The starting design is a 65-residue minibinder against a four-helix bundle protein from Armatimonadetes bacterium CG07_land_8_20_14_0_80_40_9. All structures and binding outcomes described here are computed predictions, not experimental measurements.

Target sequence: MVDKDGLRKARDFYKKAIEEYKRAKACPDRGEGTNDVLFRDAGEKGWNAIVLATNYIIKEITGKSSKSNKERRKNLREVEAKNGKLKRYRFYERFAARAYILHMNCFYDGIYTEDELEENLKKVKEYIGDAEKVINKGLNPAG

Starting design: NEKAEMFEIFQEMLKRFLKRRARKASGEDDDDDDDDDDADDEIDEDFKKFLRLYAKKYGIPLPFL

In silico complex, binder last:
Amino acid sequence: MVDKDGLRKARDFYKKAIEEYKRAKACPDRGEGTNDVLFRDAGEKGWNAIVLATNYIIKEITGKSSKSNKERRKNLREVEAKNGKLKRYRFYERFAARAYILHMNCFYDGIYTEDELEENLKKVKEYIGDAEKVINKGLNPAG
Amino acid sequence: NEKAEMFEIFQEMLKRFLKRRARKASGEDDDDDDDDDDADDEIDEDFKKFLRLYAKKYGIPLPFL
């Protein structure tokens, strides 16, 4: 019964995203876009952390498995509709912002700034922390 | 189609942002339902960035942002 996925793996992806971000910041640009690849990969690892945390939130609150981002969005709307405490976490809105900024813009399109990426990785940490708070309170959201 | 889905998300996020902004302007104070205005302000700024980035990419004017 050890929960070896969910938030543990989400935190691992977050930690690796931070490690890659810091490595990219410290590494001299070698003219081949090496730092860009590291920054974009950090964005994607941050996004993977959000996906894993979201899957865990949805599973613990609704019992559903989510296998696509379309399903995750639908199920997060269901989560926020459960009660006002869950709605105040705004998980659906936060999921949408991270998907666009980290996954689509940063990773796929290479559109980011270092400051935007750092700020969005901080938002990943906050999202995971709030997911833990909701789940560890016995699925009685405390807000 | 991924672009179509993201446009629907953008429209929903914009609608939520405008509804929340209208609530604040009408004098309905967030203090009644929320106990942390700083957290909401950070998420609202996050949404403004999302809206601006999307609107800029696709040429949608959002002069109020």

The binder lays two helices against a mostly helical, highly charged face of the target. On binder helix 1, M6 rests against target Y100 and M104, I9 against target R73, and M13 against target Y92 and E93. Salt bridges link binder E5 to target R73, binder E12 to target R77, and binder R16 to target E80 and E93.

On binder helix 2, D40 and D44 pair with target R90, and D46 with target R98. Binder F47 lies against target E93, while binder F50, L53 and Y54 cover target Y100 and I101. Each design below is made from the incumbent, the best design so far, and is compared with it.

## Design 1: M13L

M13L leaves the ranking about the same. Leucine meets target Y92 and E93 from helix 1 just as methionine does, although binder R16 and F47 no longer pack against target E93. The starting design remains the incumbent.

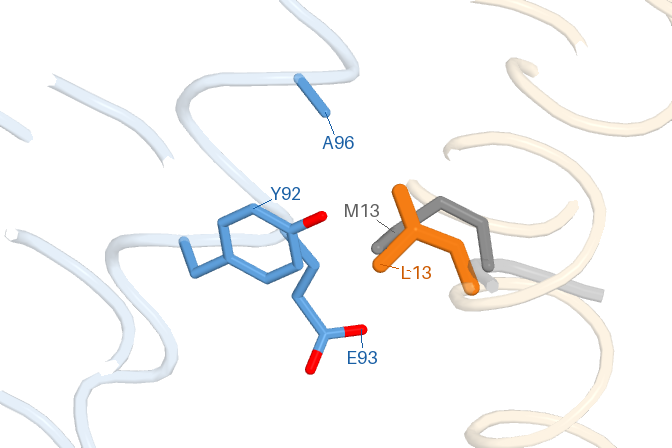
M13L beside target Y92, E93 and A96, with the old side chain in gray, the new one in orange and target residues in blue. The close-ups each come from a single predicted structure, whose polar contacts are dashed; the discussion ignores those that don't recur across predictions.

## Design 2: E12L

E12L is disfavored by the calculation and is not kept. The helix 1 glutamate forms a salt bridge with target R77 and both touches and hydrogen-bonds to target Y92. Leucine cannot make these polar interactions, which may explain why the variant has no reliably modelled placement.

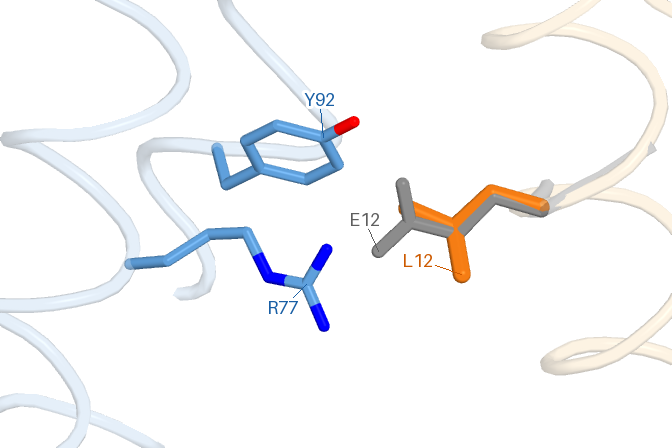
E12L with target R77 and Y92.

## Design 3: I9V

With I9V, predicted affinity is higher. Valine, one carbon smaller, keeps the contact with target R73. Binder E12 now lies against target R77, binder M13 shifts from target Y92 to A96, and binder D46 gains a salt bridge with target K123. Binder E12 gives up its hydrogen bond to target Y92, and binder R20 its salt bridge with target E93. The smaller side chain may let helix 1 settle more comfortably. This design becomes the incumbent.

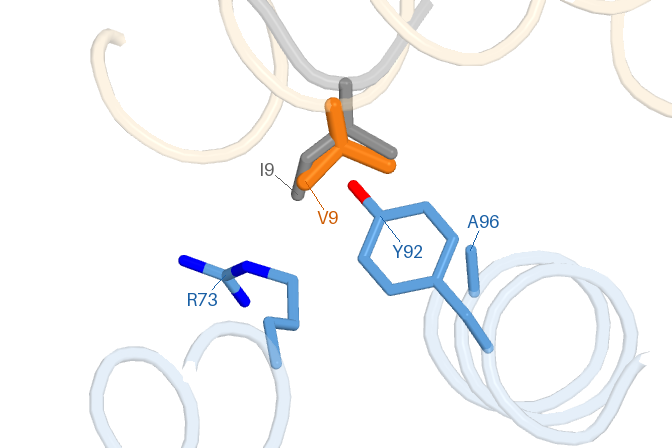
I9V with target R73, Y92 and A96.

## Design 4: R20Y

R20Y ranks lower and is dropped. Tyrosine preserves this helix 1 position's contact with target R90 and removes a close approach of positive charges. However, binder R23 now comes near that arginine, which loses its backbone hydrogen bond with binder D40 and its salt bridge with binder D44. The bridge from binder D46 to target K123 also goes. These losses may outweigh any relief from repulsion.

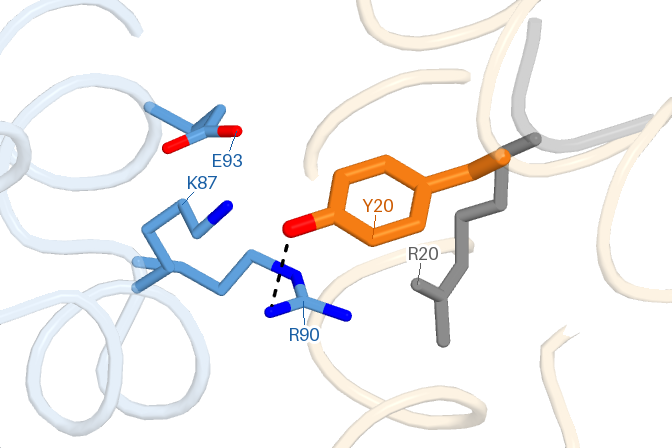
R20Y with target K87, R90 and E93.

## Design 5: R16D

The calculation disfavors R16D. Although close to the positive target R77, the helix 1 arginine pairs with target E80 and E93 and lies along target Y92 and E93. Aspartate would bring a negative charge toward those glutamates, but no dependable bound structure emerges to confirm a repulsion. Arginine stays.

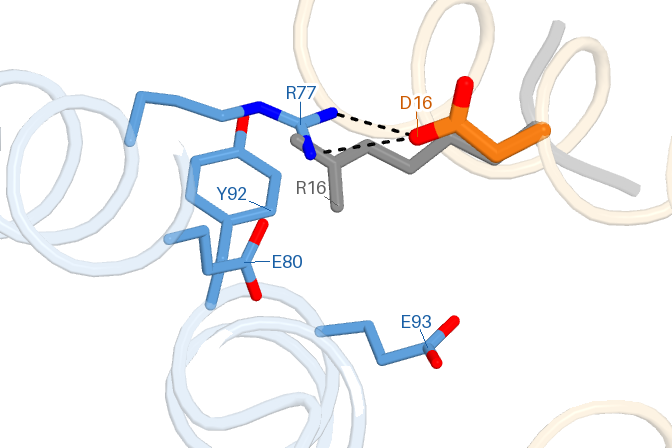
R16D with target R77, E80, Y92 and E93.

## Design 6: F50K

With F50K, predicted affinity is far lower. The helix 2 phenylalanine covers target A97 and Y100, a nonpolar surface where a lysine charge would probably be costly to bury. How the variant sits on the target is uncertain, and the incumbent stands.

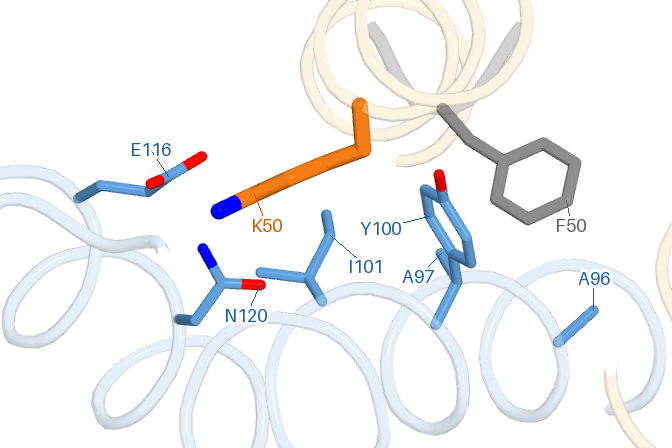
F50K, laid onto the earlier design's pose, with target A96, A97, Y100, I101, E116 and N120.

## Design 7: R16T

R16T ranks lower than the incumbent. Short and uncharged, threonine only grazes target R77 and E93, and the arginine's salt bridges with target E80 and E93 disappear. Binder E12 regains its hydrogen bond to target Y92 and binder R20 its bridge to target E93, apparently without making up the loss. The substitution is set aside.

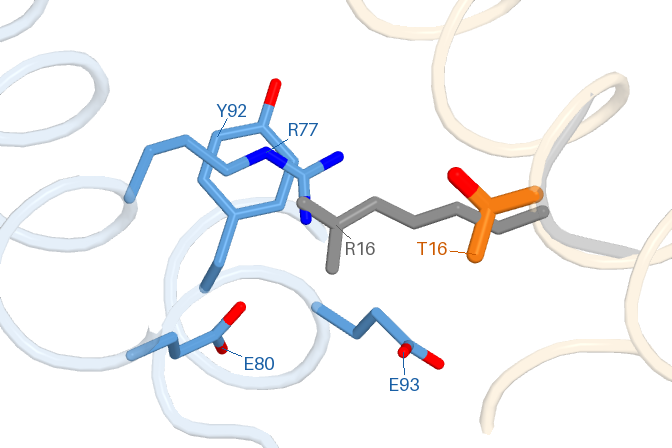
R16T with target R77, E80, Y92 and E93.

## Design 8: R16Y

R16Y lowers predicted affinity and is not adopted. Tyrosine reaches target R77, Y92 and E93 and hydrogen-bonds to target E80. Nearby, binder E12 switches its salt bridge from target R77 to R73, which loses binder E5 as a partner. Bulk and a neutral hydrogen bond seem unable to replace the arginine's charge pairing.

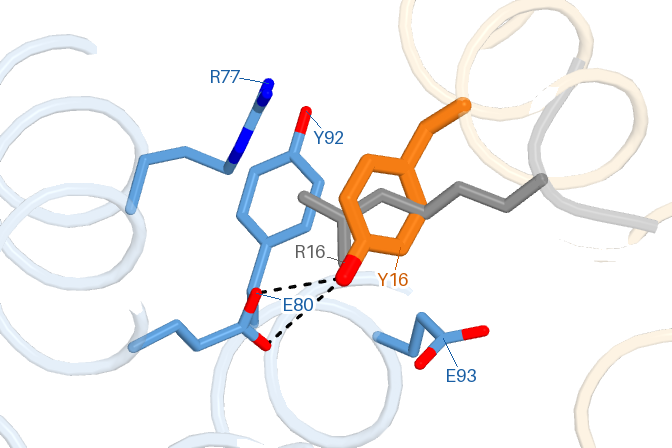
R16Y with target R77, E80, Y92 and E93.

## Design 9: M6R

M6R is disfavored by the calculation. Near the start of helix 1, arginine retains the methionine's contact with target M104 but not with target Y100, and binder F50 loses touch with target A97. A charged group probably suits this nonpolar patch less well. Methionine is retained.

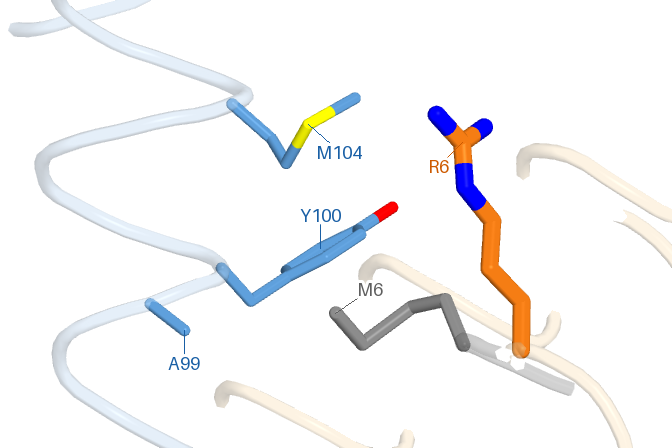
M6R with target A99, Y100 and M104.

## Design 10: R16A

The design carrying R16A ranks far lower and is discarded. Alanine has neither the charge to pair with target E80 and E93 nor the length to cover target Y92. The variant cannot be placed with confidence, but the result suggests that both the charge and the reach of arginine matter.

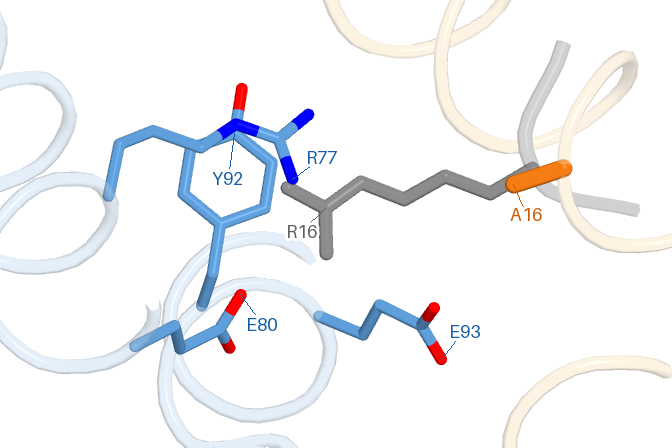
R16A with target R77, E80, Y92 and E93.

## Design 11: M6V and V9L

Together, M6V and V9L give lower predicted affinity. Binder V6 still meets target Y100 and M104, while binder L9 contacts target A96 in place of R73. Binder M13 and K57 gain contacts with target Y92 and I111, respectively. These changes do not readily explain the decline, and neither substitution can be blamed alone. Neither is carried forward.

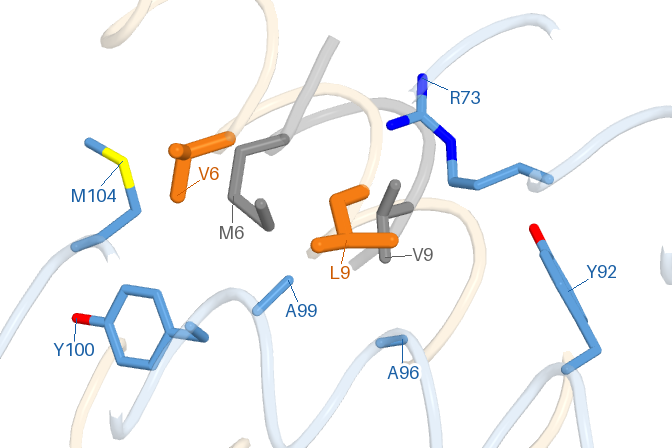
M6V and V9L with target R73, Y92, A96, A99, Y100 and M104.

## Design 12: E12Q

E12Q ranks about level with the incumbent, which stays in place. Glutamine gives up the salt bridge with target R77 but hydrogen-bonds to target Y92, and binder R20 regains its bridge to target E93. Taken with the earlier result for leucine, this suggests that position 12 needs polarity more than a negative charge.

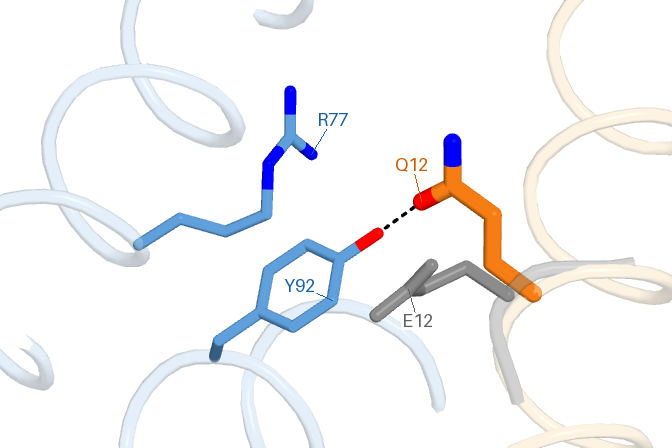
E12Q with target R77 and Y92.

## Design 13: Y58K

Y58K leaves predicted affinity essentially unchanged. The tyrosine, late in helix 2, only brushes target Y100, and lysine finds no lasting partner. This marginal role probably accounts for the tolerance. The incumbent keeps its tyrosine.

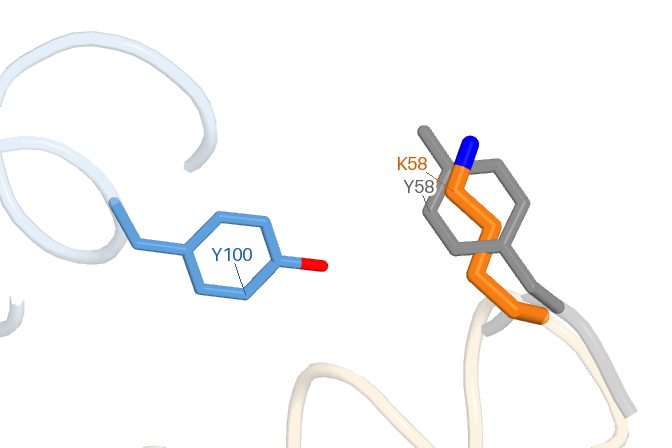
Y58K with target Y100.

## Design 14: M13L

M13L, now made alongside I9V, is favored by the calculation. Methionine contacts target E93 and A96 in this background, whereas leucine contacts target Y92 and E93. Binder E12 recovers its hydrogen bond to target Y92, binder R20 recovers its salt bridge with target E93, and binder R16 is no longer close to the like charge of target R77. Because M13L makes no clear difference in the starting design, its benefit appears to depend on valine one helical turn away. The new incumbent carries I9V and M13L.

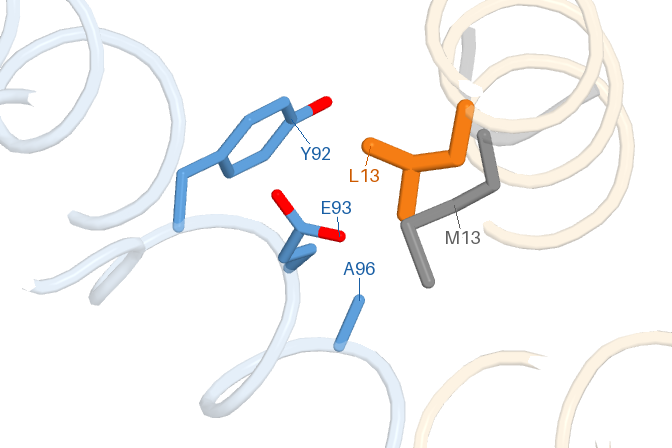
M13L with target Y92, E93 and A96.

## Design 15: D46E

D46E ranks far lower and is rejected. On helix 2, the longer glutamate keeps the salt bridge with target R98 and adds one with target K123. Elsewhere, binder L53 leaves target I101 and binder E12 loses its hydrogen bond to target Y92. The extra length may disturb how the binder sits, though the contacts do not fully explain so large a drop.

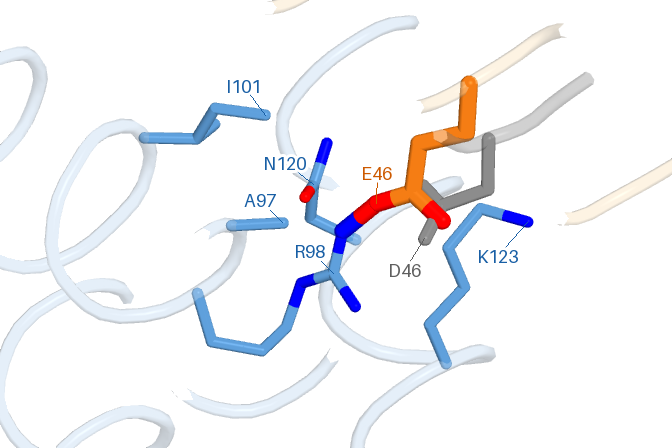
D46E with target A97, R98, I101, N120 and K123.

## Design 16: L53Y

L53Y is strongly disfavored by the calculation. The helix 2 leucine rests on target I101, whereas tyrosine lies against target Y100, and binder F47 loses contact with target E93. The larger ring may not fit the space that leucine fills. The incumbent is unchanged.

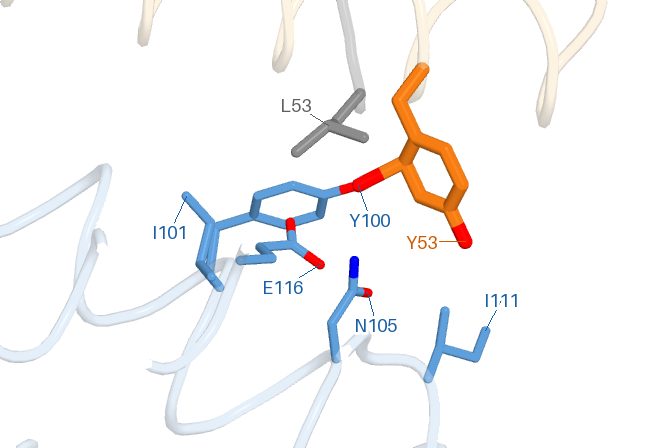
L53Y with target Y100, I101, N105, I111 and E116.

## Design 17: K3E

K3E is neither favored nor disfavored by the calculation, and it is not kept. Either side chain makes only glancing contact with target M104 from the start of helix 1, so charge seems to matter little here.

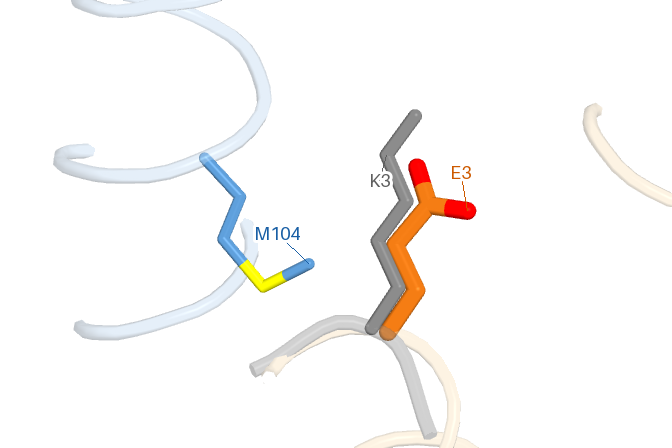
K3E with target M104.

## Design 18: E45A and F47I

With E45A and F47I, both on helix 2, predicted affinity is far higher. Position 45 has no persistent contact with the target before or after. Isoleucine meets target E93 as phenylalanine does, and binder R16 resumes packing against that glutamate. Such modest changes do not explain the size of the gain. Alanine may stabilize an acid-rich helix, or isoleucine may fit better, but the substitutions are not tested separately. Both are kept.

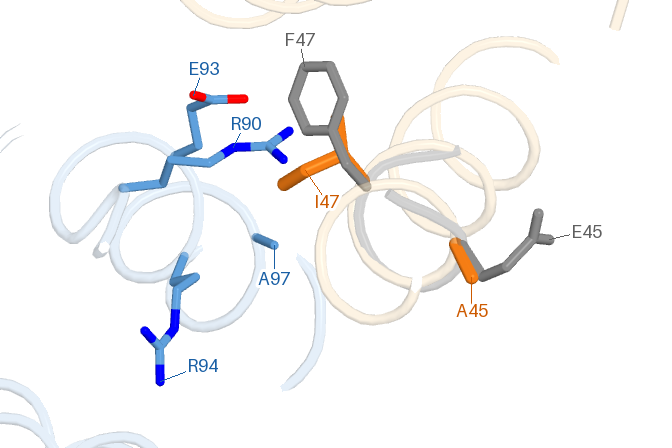
F47I and E45A with target R90, E93, R94 and A97.

## The final design and what the target favors

The best design combines I9V, M13L, E45A and F47I. It ranks far higher than the starting design, and its interface is predicted with confidence.

Final design: NEKAEMFEVFQELLKRFLKRRARKASGEDDDDDDDDDDADDEIDADIKKFLRLYAKKYGIPLPFL

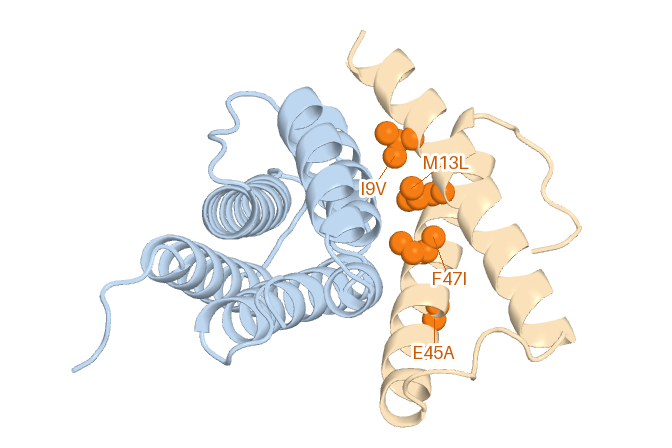
The whole final complex, with the target in pale blue, the binder in pale orange and the side chains that differ from the start as orange spheres.

On binder helix 1, the predictions favor a long, positive side chain at position 16, facing target E80 and E93. Arginine outranks aspartate, threonine, tyrosine and especially alanine. Position 12 suits glutamate or glutamine near target R77 and Y92, and position 20 does better with arginine than tyrosine despite the nearby target R90. The preferred nonpolar residues are methionine at 6 against target Y100 and M104, and valine at 9 combined with leucine at 13, against target R73, Y92 and E93.

On binder helix 2, the predictions favor phenylalanine at 50 over target A97 and Y100, leucine at 53 on target I101, and the short aspartate at 46 beside target R98. Alanine at 45 and isoleucine at 47 are supported only as a pair. Binder D40, D44, K49 and K57 supply further modelled salt bridges but are never varied, while the peripheral positions 3 and 58 tolerate the changes tried.

The calculations weigh against placing charge on the nonpolar patch around target Y100, removing polarity at binder position 12 or charge at 16, and enlarging the binder side chains at 46 or 53, even when a new contact results.